Designing a minibinder against RecO

The target was the DNA repair protein RecO from Katanobacteria, possibly a single domain of it: MSRKYSTECIVLKSSIRRDYDKVCVFFSPHYGKFSAWVRGVRRVNSRKQGSLDTLNRIQAVFSELPNGVKTLAEVSVIDPYSSLKTTMPGISKALYIIELVHRFFYDEAHDYESASEAYLLLTKSLASLNKFYSKYPEGVYTFVPVRIMNMFEVRLMKTLGYEMSLNSYLLNKLAITSEEMDYLNSLKLGSAKSALRTLRKVYSSADTVIKKYIADIAAEKIYSKTLF

The starting design was a helical minibinder of 79 residues: NKKSQKLRRKFYKLFQKYWQSKSGNSSAKSLKKLKKQFEKLLKEAEKAAKKGDPRLKAIIKSVKLIIKQLKKRIKKKEQ

Predicted starting complex, target first:
Amino acid sequence: MSRKYSTECIVLKSSIRRDYDKVCVFFSPHYGKFSAWVRGVRRVNSRKQGSLDTLNRIQAVFSELPNGVKTLAEVSVIDPYSSLKTTMPGISKALYIIELVHRFFYDEAHDYESASEAYLLLTKSLASLNKFYSKYPEGVYTFVPVRIMNMFEVRLMKTLGYEMSLNSYLLNKLAITSEEMDYLNSLKLGSAKSALRTLRKVYSSADTVIKKYIADIAAEKIYSKTLF
Amino acid sequence: NKKSQKLRRKFYKLFQKYWQSKSGNSSAKSLKKLKKQFEKLLKEAEKAAKKGDPRLKAIIKSVKLIIKQLKKRIKKKEQ
Repeated sequence: MSRKYSTECIVLKSSIRRDYDKVCVFFSPHYGKFSAWVRGVRRVNSRKQGSLDTLNRIQAVFSELPNGVKTLAEVSVIDPYSSLKTTMPGISKALYIIELVHRFFYDEAHDYESASEAYLLLTKSLASLNKFYSKYPEGVYTFVPVRIMNMFEVRLMKTLGYEMSLNSYLLNKLAITSEEMDYLNSLKLGSAKSALRTLRKVYSSADTVIKKYIADIAAEKIYSKTLF
Repeated sequence: NKKSQKLRRKFYKLFQKYWQSKSGNSSAKSLKKLKKQFEKLLKEAEKAAKKGDPRLKAIIKSVKLIIKQLKKRIKKKEQ
């Protein structure tokens, strides 16, 4: 009656439930967002300790009981994204994008195409950020991390079906210069090369508007949930 | 280095608590507890960083800023 399955996933969140147990939230390209119990993780010498840190990309085996309760059976770490976890700018960016995924994906939803696309965006963005902070652990002045974040944000909204709404929002809220439009278009295409000559003001203006749009949509989504 | 790796992991876990405190209504008591945990980490990291590990230097800089921000938030909540 119980079912086992294996998937890679990202650890989005973990919560302590009992002295030795956790409930963690995972995001899988094949199964979307779901929660599972993790038994005995806080016992002395537990092998699961540390493998389930938030942000980790893992390969995991889950058991699902007939009543739908899921438990973690096996785990190994694919990538802990260690360079992201050593600086405030790196950690803040990583926590922001896994928080977006957590907010915009409904638990147990079966929209696996959106989950697969979002998982690819998430792991690609985390890998790019981790590579940047591996090369520059104390940081350098560039807008490369901001562009990576804005590409993730814009492409996530497209995956979730908000592309036309986002485009409308940008046209209505900004006096968009040709430079701002060029930058926003480059985010849709995913070209890393064009960002090097973009002015600081363009990055700041675009980033502010993108974040405002996402915050407004996130608030609207939460409000709709609570009305129904 | 095992010591440096342990300190980096401690920092990440504390930072997650700090991050969550920014979105919630954390009490002055809980913020004081969090500040004390960062102060302990700072002492450990400064002792370990005498060998010049740049990742520990980045952590030390970040922890000092976080402690300063926590002091401001505690003062505001007690007013």

The site centred on a mostly helical stretch of the target from Lys85 to Glu99, with Thr54 on a nearby loop. It offered nonpolar side chains, including Met88, Ile91 and Leu95, among polar and charged ones, and the binder faced it with its first and third helices. All structures and binding effects here were computed rather than measured, and they may be mistaken. Each variant was made from the best design so far and compared with it.

The first variant changed tyrosine 12 to lysine, which was expected to hurt binding badly. In the binder's first helix, Tyr12 had packed against the target's Thr54, Lys85 and Ile91 and hydrogen bonded to the Thr54 backbone. With lysine, no reliable binding position emerged. A flexible, charged chain probably made a poor substitute for the ring, particularly beside Lys85.

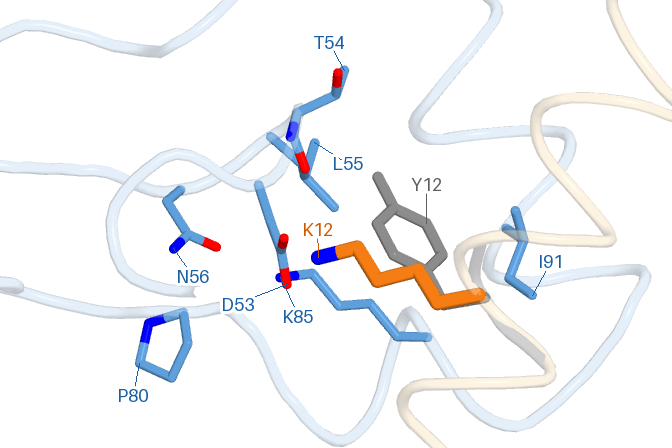
Tyrosine 12 to lysine, overlaid on the earlier design's pose near Thr54, Lys85 and Ile91, with the old side chain gray, the new one orange and target residues blue. Only one of the repeated predictions is pictured each time, with dashes for its possible hydrogen bonds; the text goes by what most predictions agree on, which may be fewer bonds.

Changing tryptophan 19 to arginine was also expected to hurt greatly. Further along the same helix, Trp19 had lain against the target's Ser92, Leu95 and Tyr96 and donated a hydrogen bond to Glu99. Arginine could in principle pair with that glutamate, but the complex became uncertain, suggesting that charge could not replace the broad indole surface.

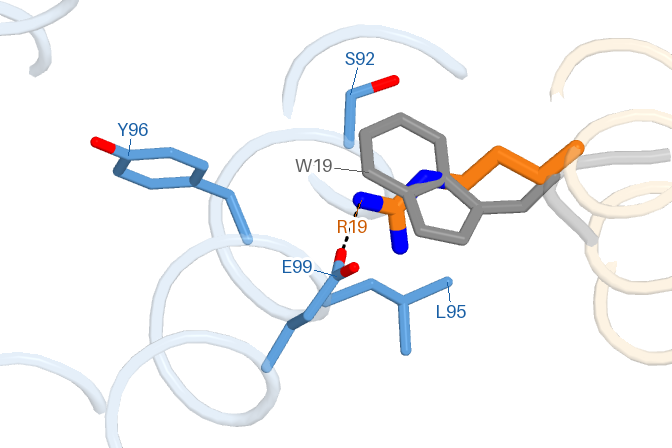
Tryptophan 19 to arginine, with the target's Ser92, Leu95, Tyr96 and Glu99.

Tyrosine 12 to aspartate was expected to do severe harm, and the binder could not be placed with confidence. Aspartate is short and costly to remove from water, so it presumably could not cover Ile91 as the ring had. Both positive and negative charge had now fared poorly here.

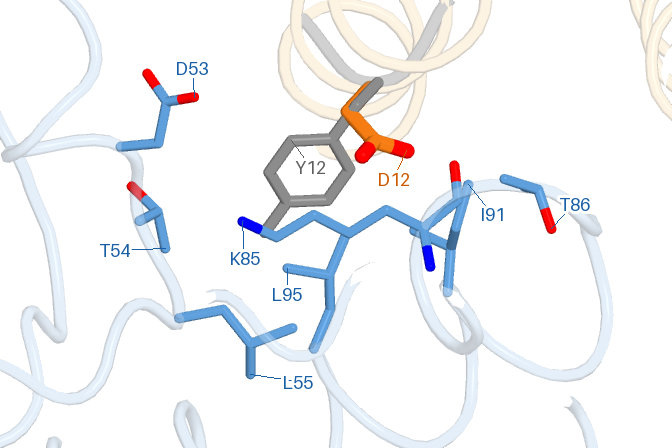
Tyrosine 12 to aspartate, overlaid on the earlier pose near the target's Thr54, Lys85 and Ile91.

A large loss of binding was expected from phenylalanine 11 to methionine. The binder's Phe11 had rested on the target's Thr86 and Ile91, and its replacement left no dependable model of the complex. Since methionine is also hydrophobic, the ring's flat, rigid shape probably mattered.

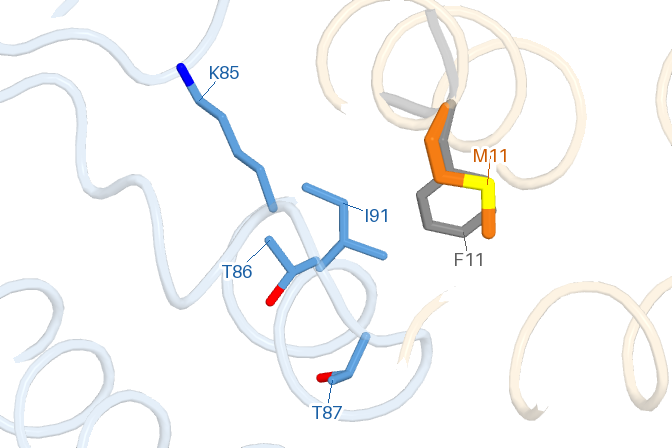
Phenylalanine 11 to methionine, beside the target's Thr86 and Ile91.

Tryptophan 19 to lysine was expected to hurt heavily. As with arginine, the binder found no convincing position. A possible salt bridge to Glu99 again seemed too little to repay the lost packing on Leu95 and its neighbours.

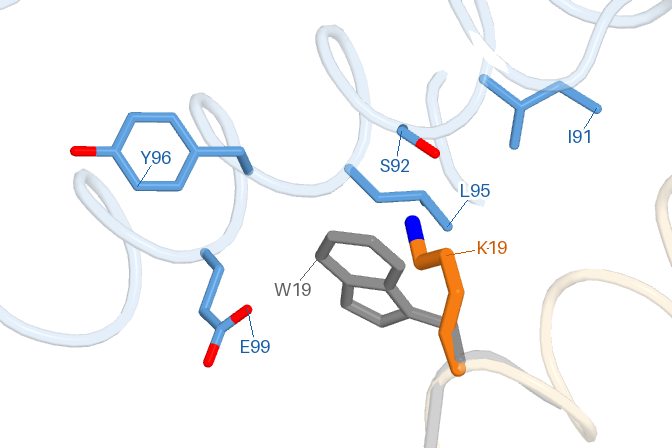
Tryptophan 19 to lysine, overlaid on the earlier pose near the target's Leu95, Tyr96 and Glu99.

The next variant combined tyrosine 12 to asparagine with glutamine 16 to methionine, and the pair was expected to hurt badly. The binder's Gln16 had hydrogen bonded to the target's Thr54 and touched Leu95; the new contacts could not be trusted. The two effects were inseparable, though losing the ring at 12 had twice been enough by itself.

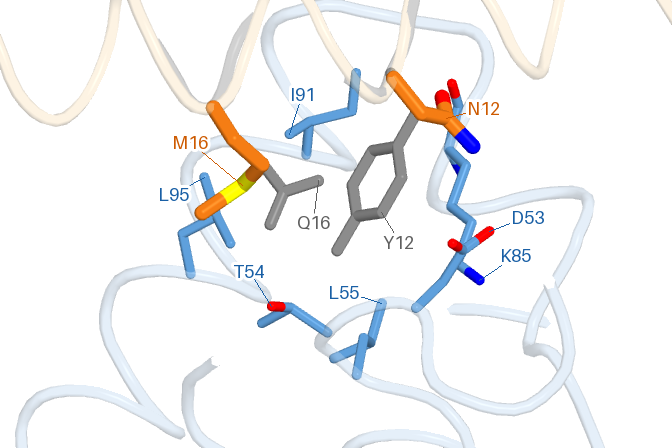
Tyrosine 12 to asparagine and glutamine 16 to methionine, overlaid on the earlier pose near the target's Thr54, Ile91 and Leu95.

With phenylalanine 11 to threonine, binding was expected to suffer greatly. The arrangement of the two proteins was again unresolved. Small, polar threonine probably covered too little of Thr86 and Ile91 and, like methionine, lacked an aromatic face.

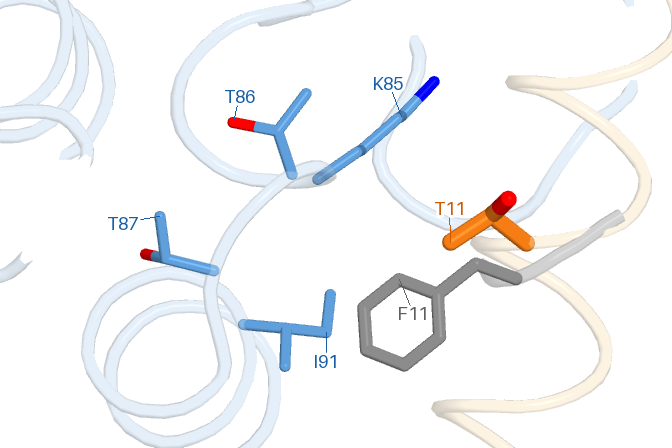
Phenylalanine 11 to threonine, beside the target's Thr86 and Ile91.

Tryptophan 19 to threonine was expected to hurt severely, and it too gave no credible complex. Threonine was probably too short to span Ser92, Leu95 and Tyr96 or reach Glu99. Its failure without a charge suggested that the shared problem at this position was the missing indole.

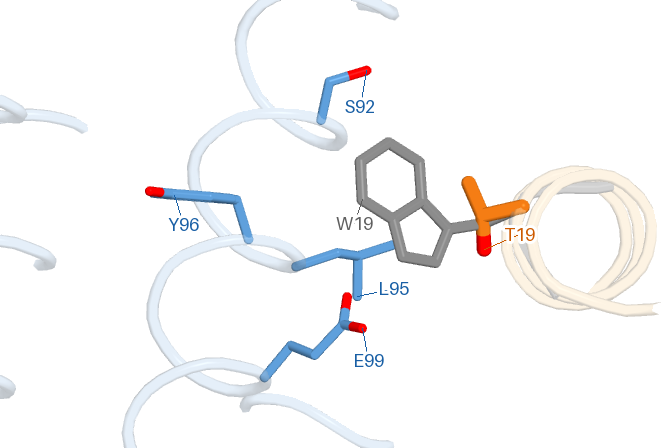
Tryptophan 19 to threonine, overlaid on the earlier pose near the target's Ser92, Leu95, Tyr96 and Glu99.

Together, lysine 13 to tyrosine and glutamine 16 to tyrosine were expected to hurt, though less drastically. The binder's Lys13 had sat close to the like charge of the target's Lys22, whereas Tyr13 made no lasting contact. Tyr16 packed on Thr54 and Leu95 but lacked the glutamine's hydrogen bond. Relieving a repulsion and adding a ring did not pay off, and neither mutation could be blamed alone.

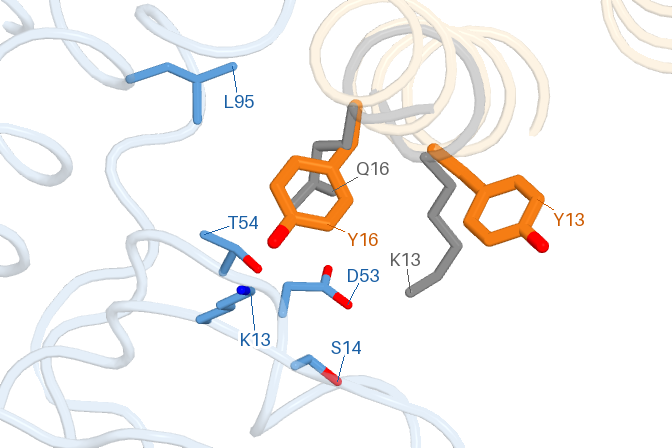
Glutamine 16 to tyrosine and lysine 13 to tyrosine, with the target's Asp53, Thr54 and Leu95.

Serine 62 to tyrosine was expected to hurt. In the binder's third helix, Ser62 had hydrogen bonded to the backbone of the target's Met88. Tyrosine traded that bond for packing on Thr87, Met88 and Pro89, while the binder's Phe11 lost touch with Thr86, Tyr12 stopped packing on Thr54, and Lys13 moved away from the target's Lys22. The bulky ring may have levered the first helix out of place.

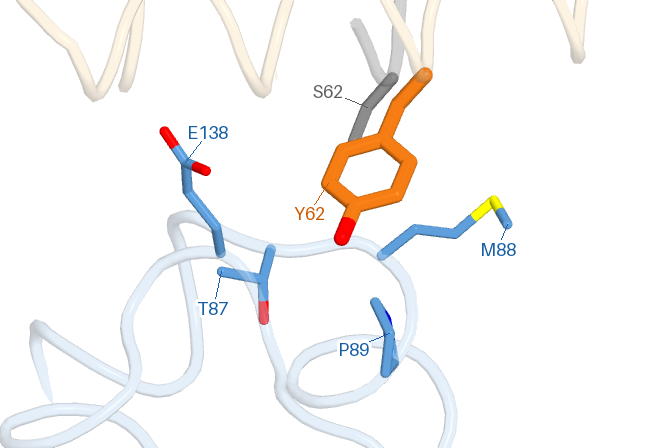
Serine 62 to tyrosine, with the target's Thr87, Met88 and Pro89.

Binding was also expected to weaken with isoleucine 59 to phenylalanine. Ile59, in the third helix, had packed on the target's Thr86, which the larger phenylalanine only grazed. The binder's Gln16 also lost contact with Leu95. The ring apparently fitted poorly and disturbed the binder's seating.

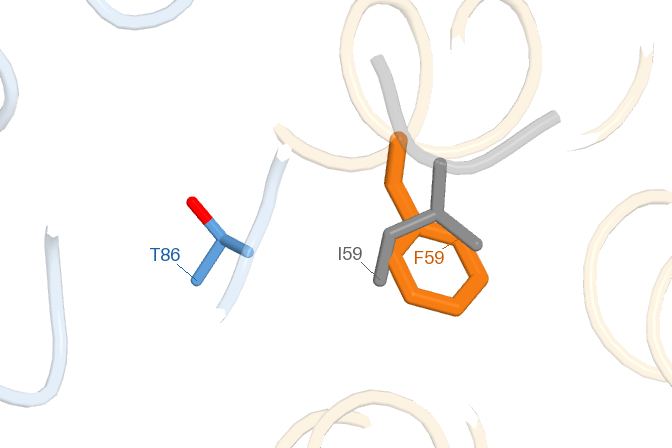
Isoleucine 59 to phenylalanine, beside the target's Thr86.

Phenylalanine 15 to glutamine was expected to hurt a great deal. From the first helix, Phe15 had covered the target's Met88, Ile91 and Leu95, the nonpolar centre of the site. With glutamine the binding mode was indeterminate, plausibly because an amide would find no hydrogen bonding partners among those side chains.

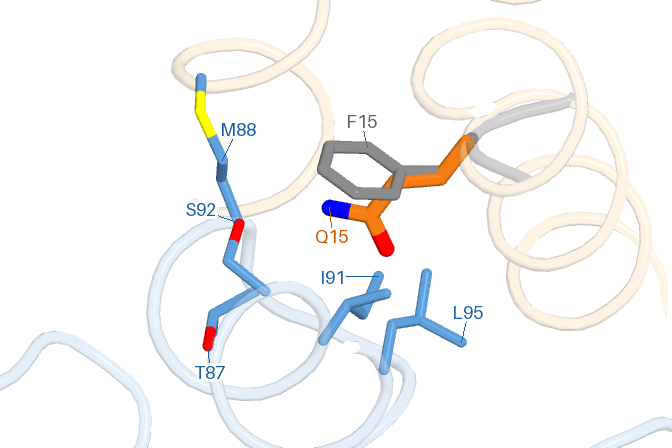
Phenylalanine 15 to glutamine, overlaid on the earlier pose near the target's Met88, Ile91 and Leu95.

Tyrosine 12 to phenylalanine with glutamine 16 to leucine was expected to help, and this became the best design so far. Phe12 still packed on the target's Thr54, Lys85 and Ile91 and also reached Leu55, while Leu16 lay against Leu95. Elsewhere, the binder's Phe11 gained Thr87 and its Ala58 met Glu138. Both hydrogen bonds to Thr54 were gone, so close nonpolar packing seemed more valuable here. The credit belonged to the pair, although the result fitted a need for the ring at 12 rather than its hydroxyl.

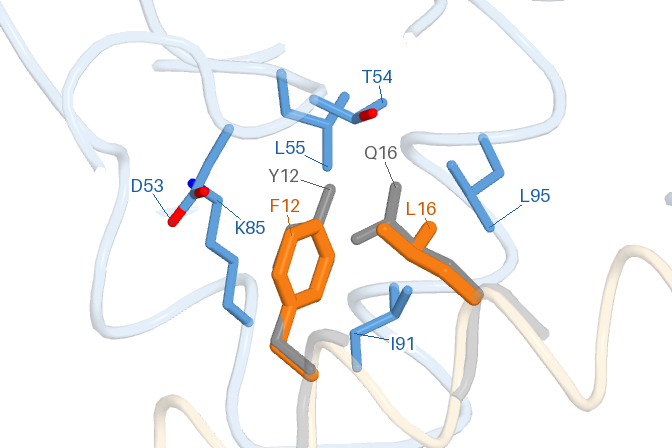
Tyrosine 12 to phenylalanine and glutamine 16 to leucine, with the target's Thr54, Leu55, Lys85, Ile91 and Leu95.

On that background, serine 23 to lysine was expected to help and was kept. Ser23, a helical turn beyond Trp19, had made no consistent contact, but the longer lysine formed a salt bridge with the target's Glu99. Positive charge had been poorly tolerated at 19; here it probably succeeded because it reached the glutamate while leaving the tryptophan in place.

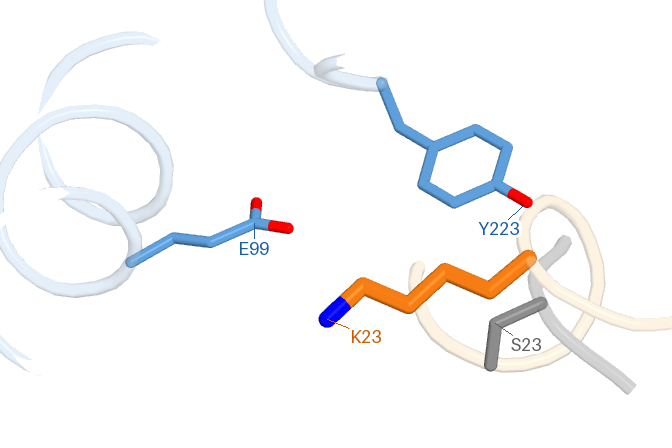
Serine 23 to lysine, with the target's Glu99 and Tyr223.

Lysine 6 to methionine with arginine 8 to glutamine was expected to make little difference, and neither was retained. Binder position 6 stayed clear of the target before and after. Gln8 packed on the target's Thr86 as arginine had and added a hydrogen bond to the Ser82 backbone. That bond brought no evident gain, perhaps because it merely replaced one to water.

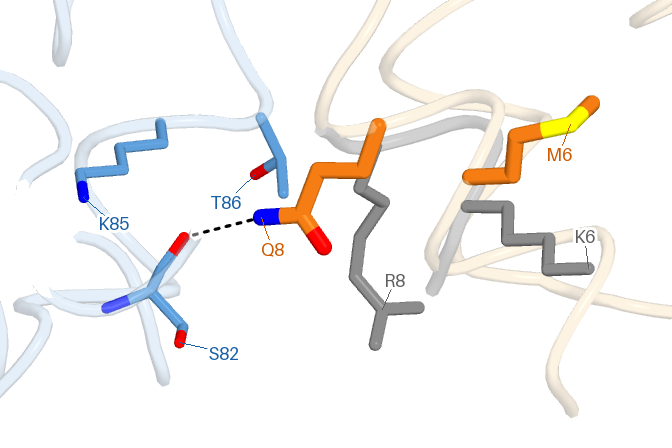
Arginine 8 to glutamine and lysine 6 to methionine, with the target's Ser82, Lys85 and Thr86.

Isoleucine 59 to threonine was expected to help, and it joined the best design so far. Where isoleucine had simply packed on the target's Thr86, threonine hydrogen bonded to its backbone. The binder's Lys61 gained packing and a salt bridge with Glu138, and Ser62 met Thr87, although Phe12 lost Leu55. Taken with the phenylalanine result, this suggested that a small polar side chain let the third helix settle closer.

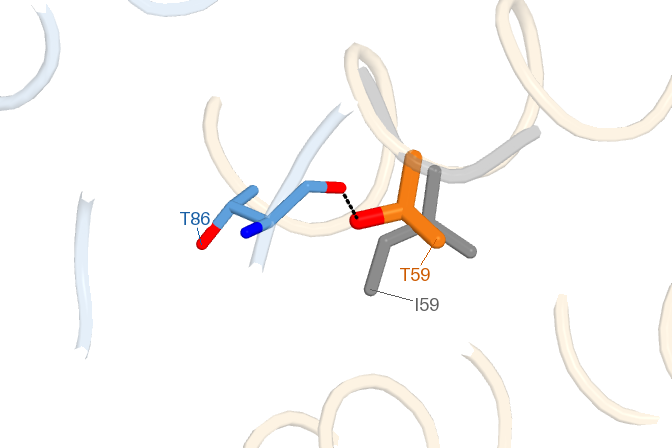
Isoleucine 59 to threonine, beside the target's Thr86.

Lysine 43 to proline with arginine 73 to methionine was expected to hurt. Neither position, in the binder's second and third helices respectively, held a contact before or after. Yet Phe11 lost its packing on Thr86, Thr87 and Ile91, while the binder's Tyr18 gained Met88 and Arg55 hydrogen bonded to Ser83. Proline disrupts helices and may have distorted the binder, but local contacts did not explain the result and the mutations were not separated.

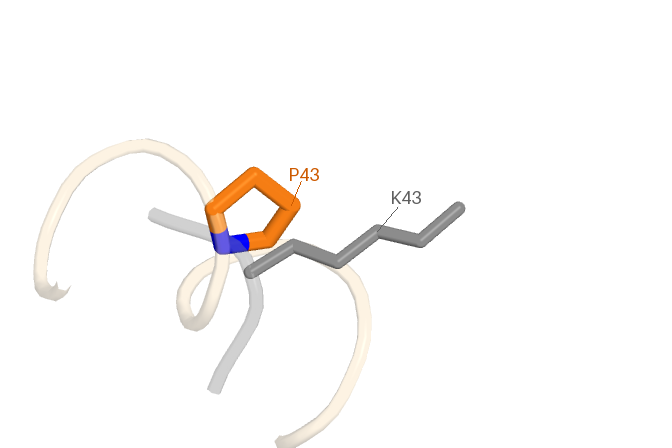
Lysine 43 to proline, with no target residue near enough to be drawn.

Arginine 8 to glutamine alone was expected to leave binding about the same and was not kept. Both side chains packed on the target's Thr86, so the positive charge seemed dispensable.

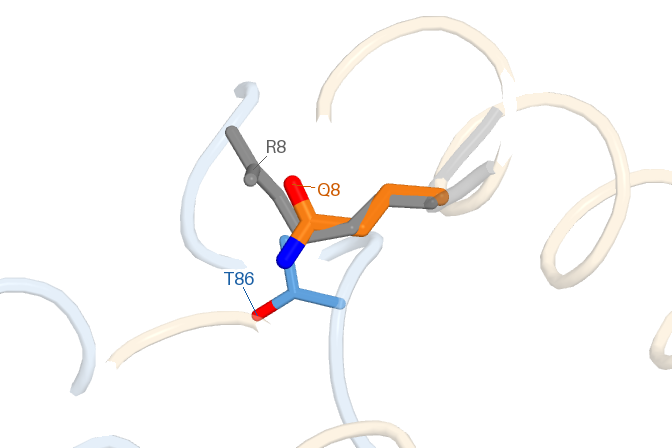
Arginine 8 to glutamine, beside the target's Thr86.

The best design overall carried Phe12, Leu16, Lys23 and Thr59. It had a confidently modelled interface and was predicted to bind far better than the start.

Its sequence was: NKKSQKLRRKFFKLFLKYWQSKKGNSSAKSLKKLKKQFEKLLKEAEKAAKKGDPRLKATIKSVKLIIKQLKKRIKKKEQ

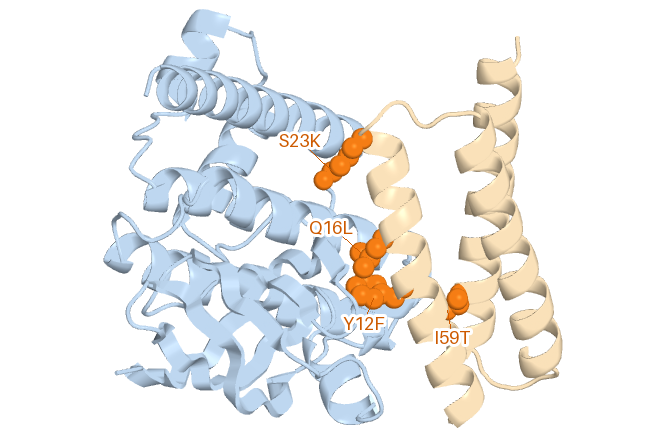
The whole final complex, with the target pale blue, the binder pale orange and side chains that differ from the start as orange spheres.

For this target, the predictions favored an aromatic core on the binder's first helix: Phe11 against Thr86 and Ile91, Phe12 between Thr54 and Ile91, Phe15 over Met88, Ile91 and Leu95, and Trp19 across Ser92 and Leu95 to Glu99. Leucine at 16 suited Leu95, at least in company with Phe12. On the third helix they favored small hydroxyl side chains at 59 and 62, bonded to the backbone of Thr86 and Met88, with Leu65 and Ile66 also covering Met88.

Positive charge was favored at the rim, where the binder's Lys23 paired with Glu99. The final model also paired Lys61 with Glu138, and Arg9 and Lys13 with Asp53, though these were not tested singly. Position 8 accepted arginine or glutamine. The predictions argued against replacing the core rings with charged, polar or flexible side chains, against bulky rings at 59 or 62, and, more tentatively, against proline within a supporting helix.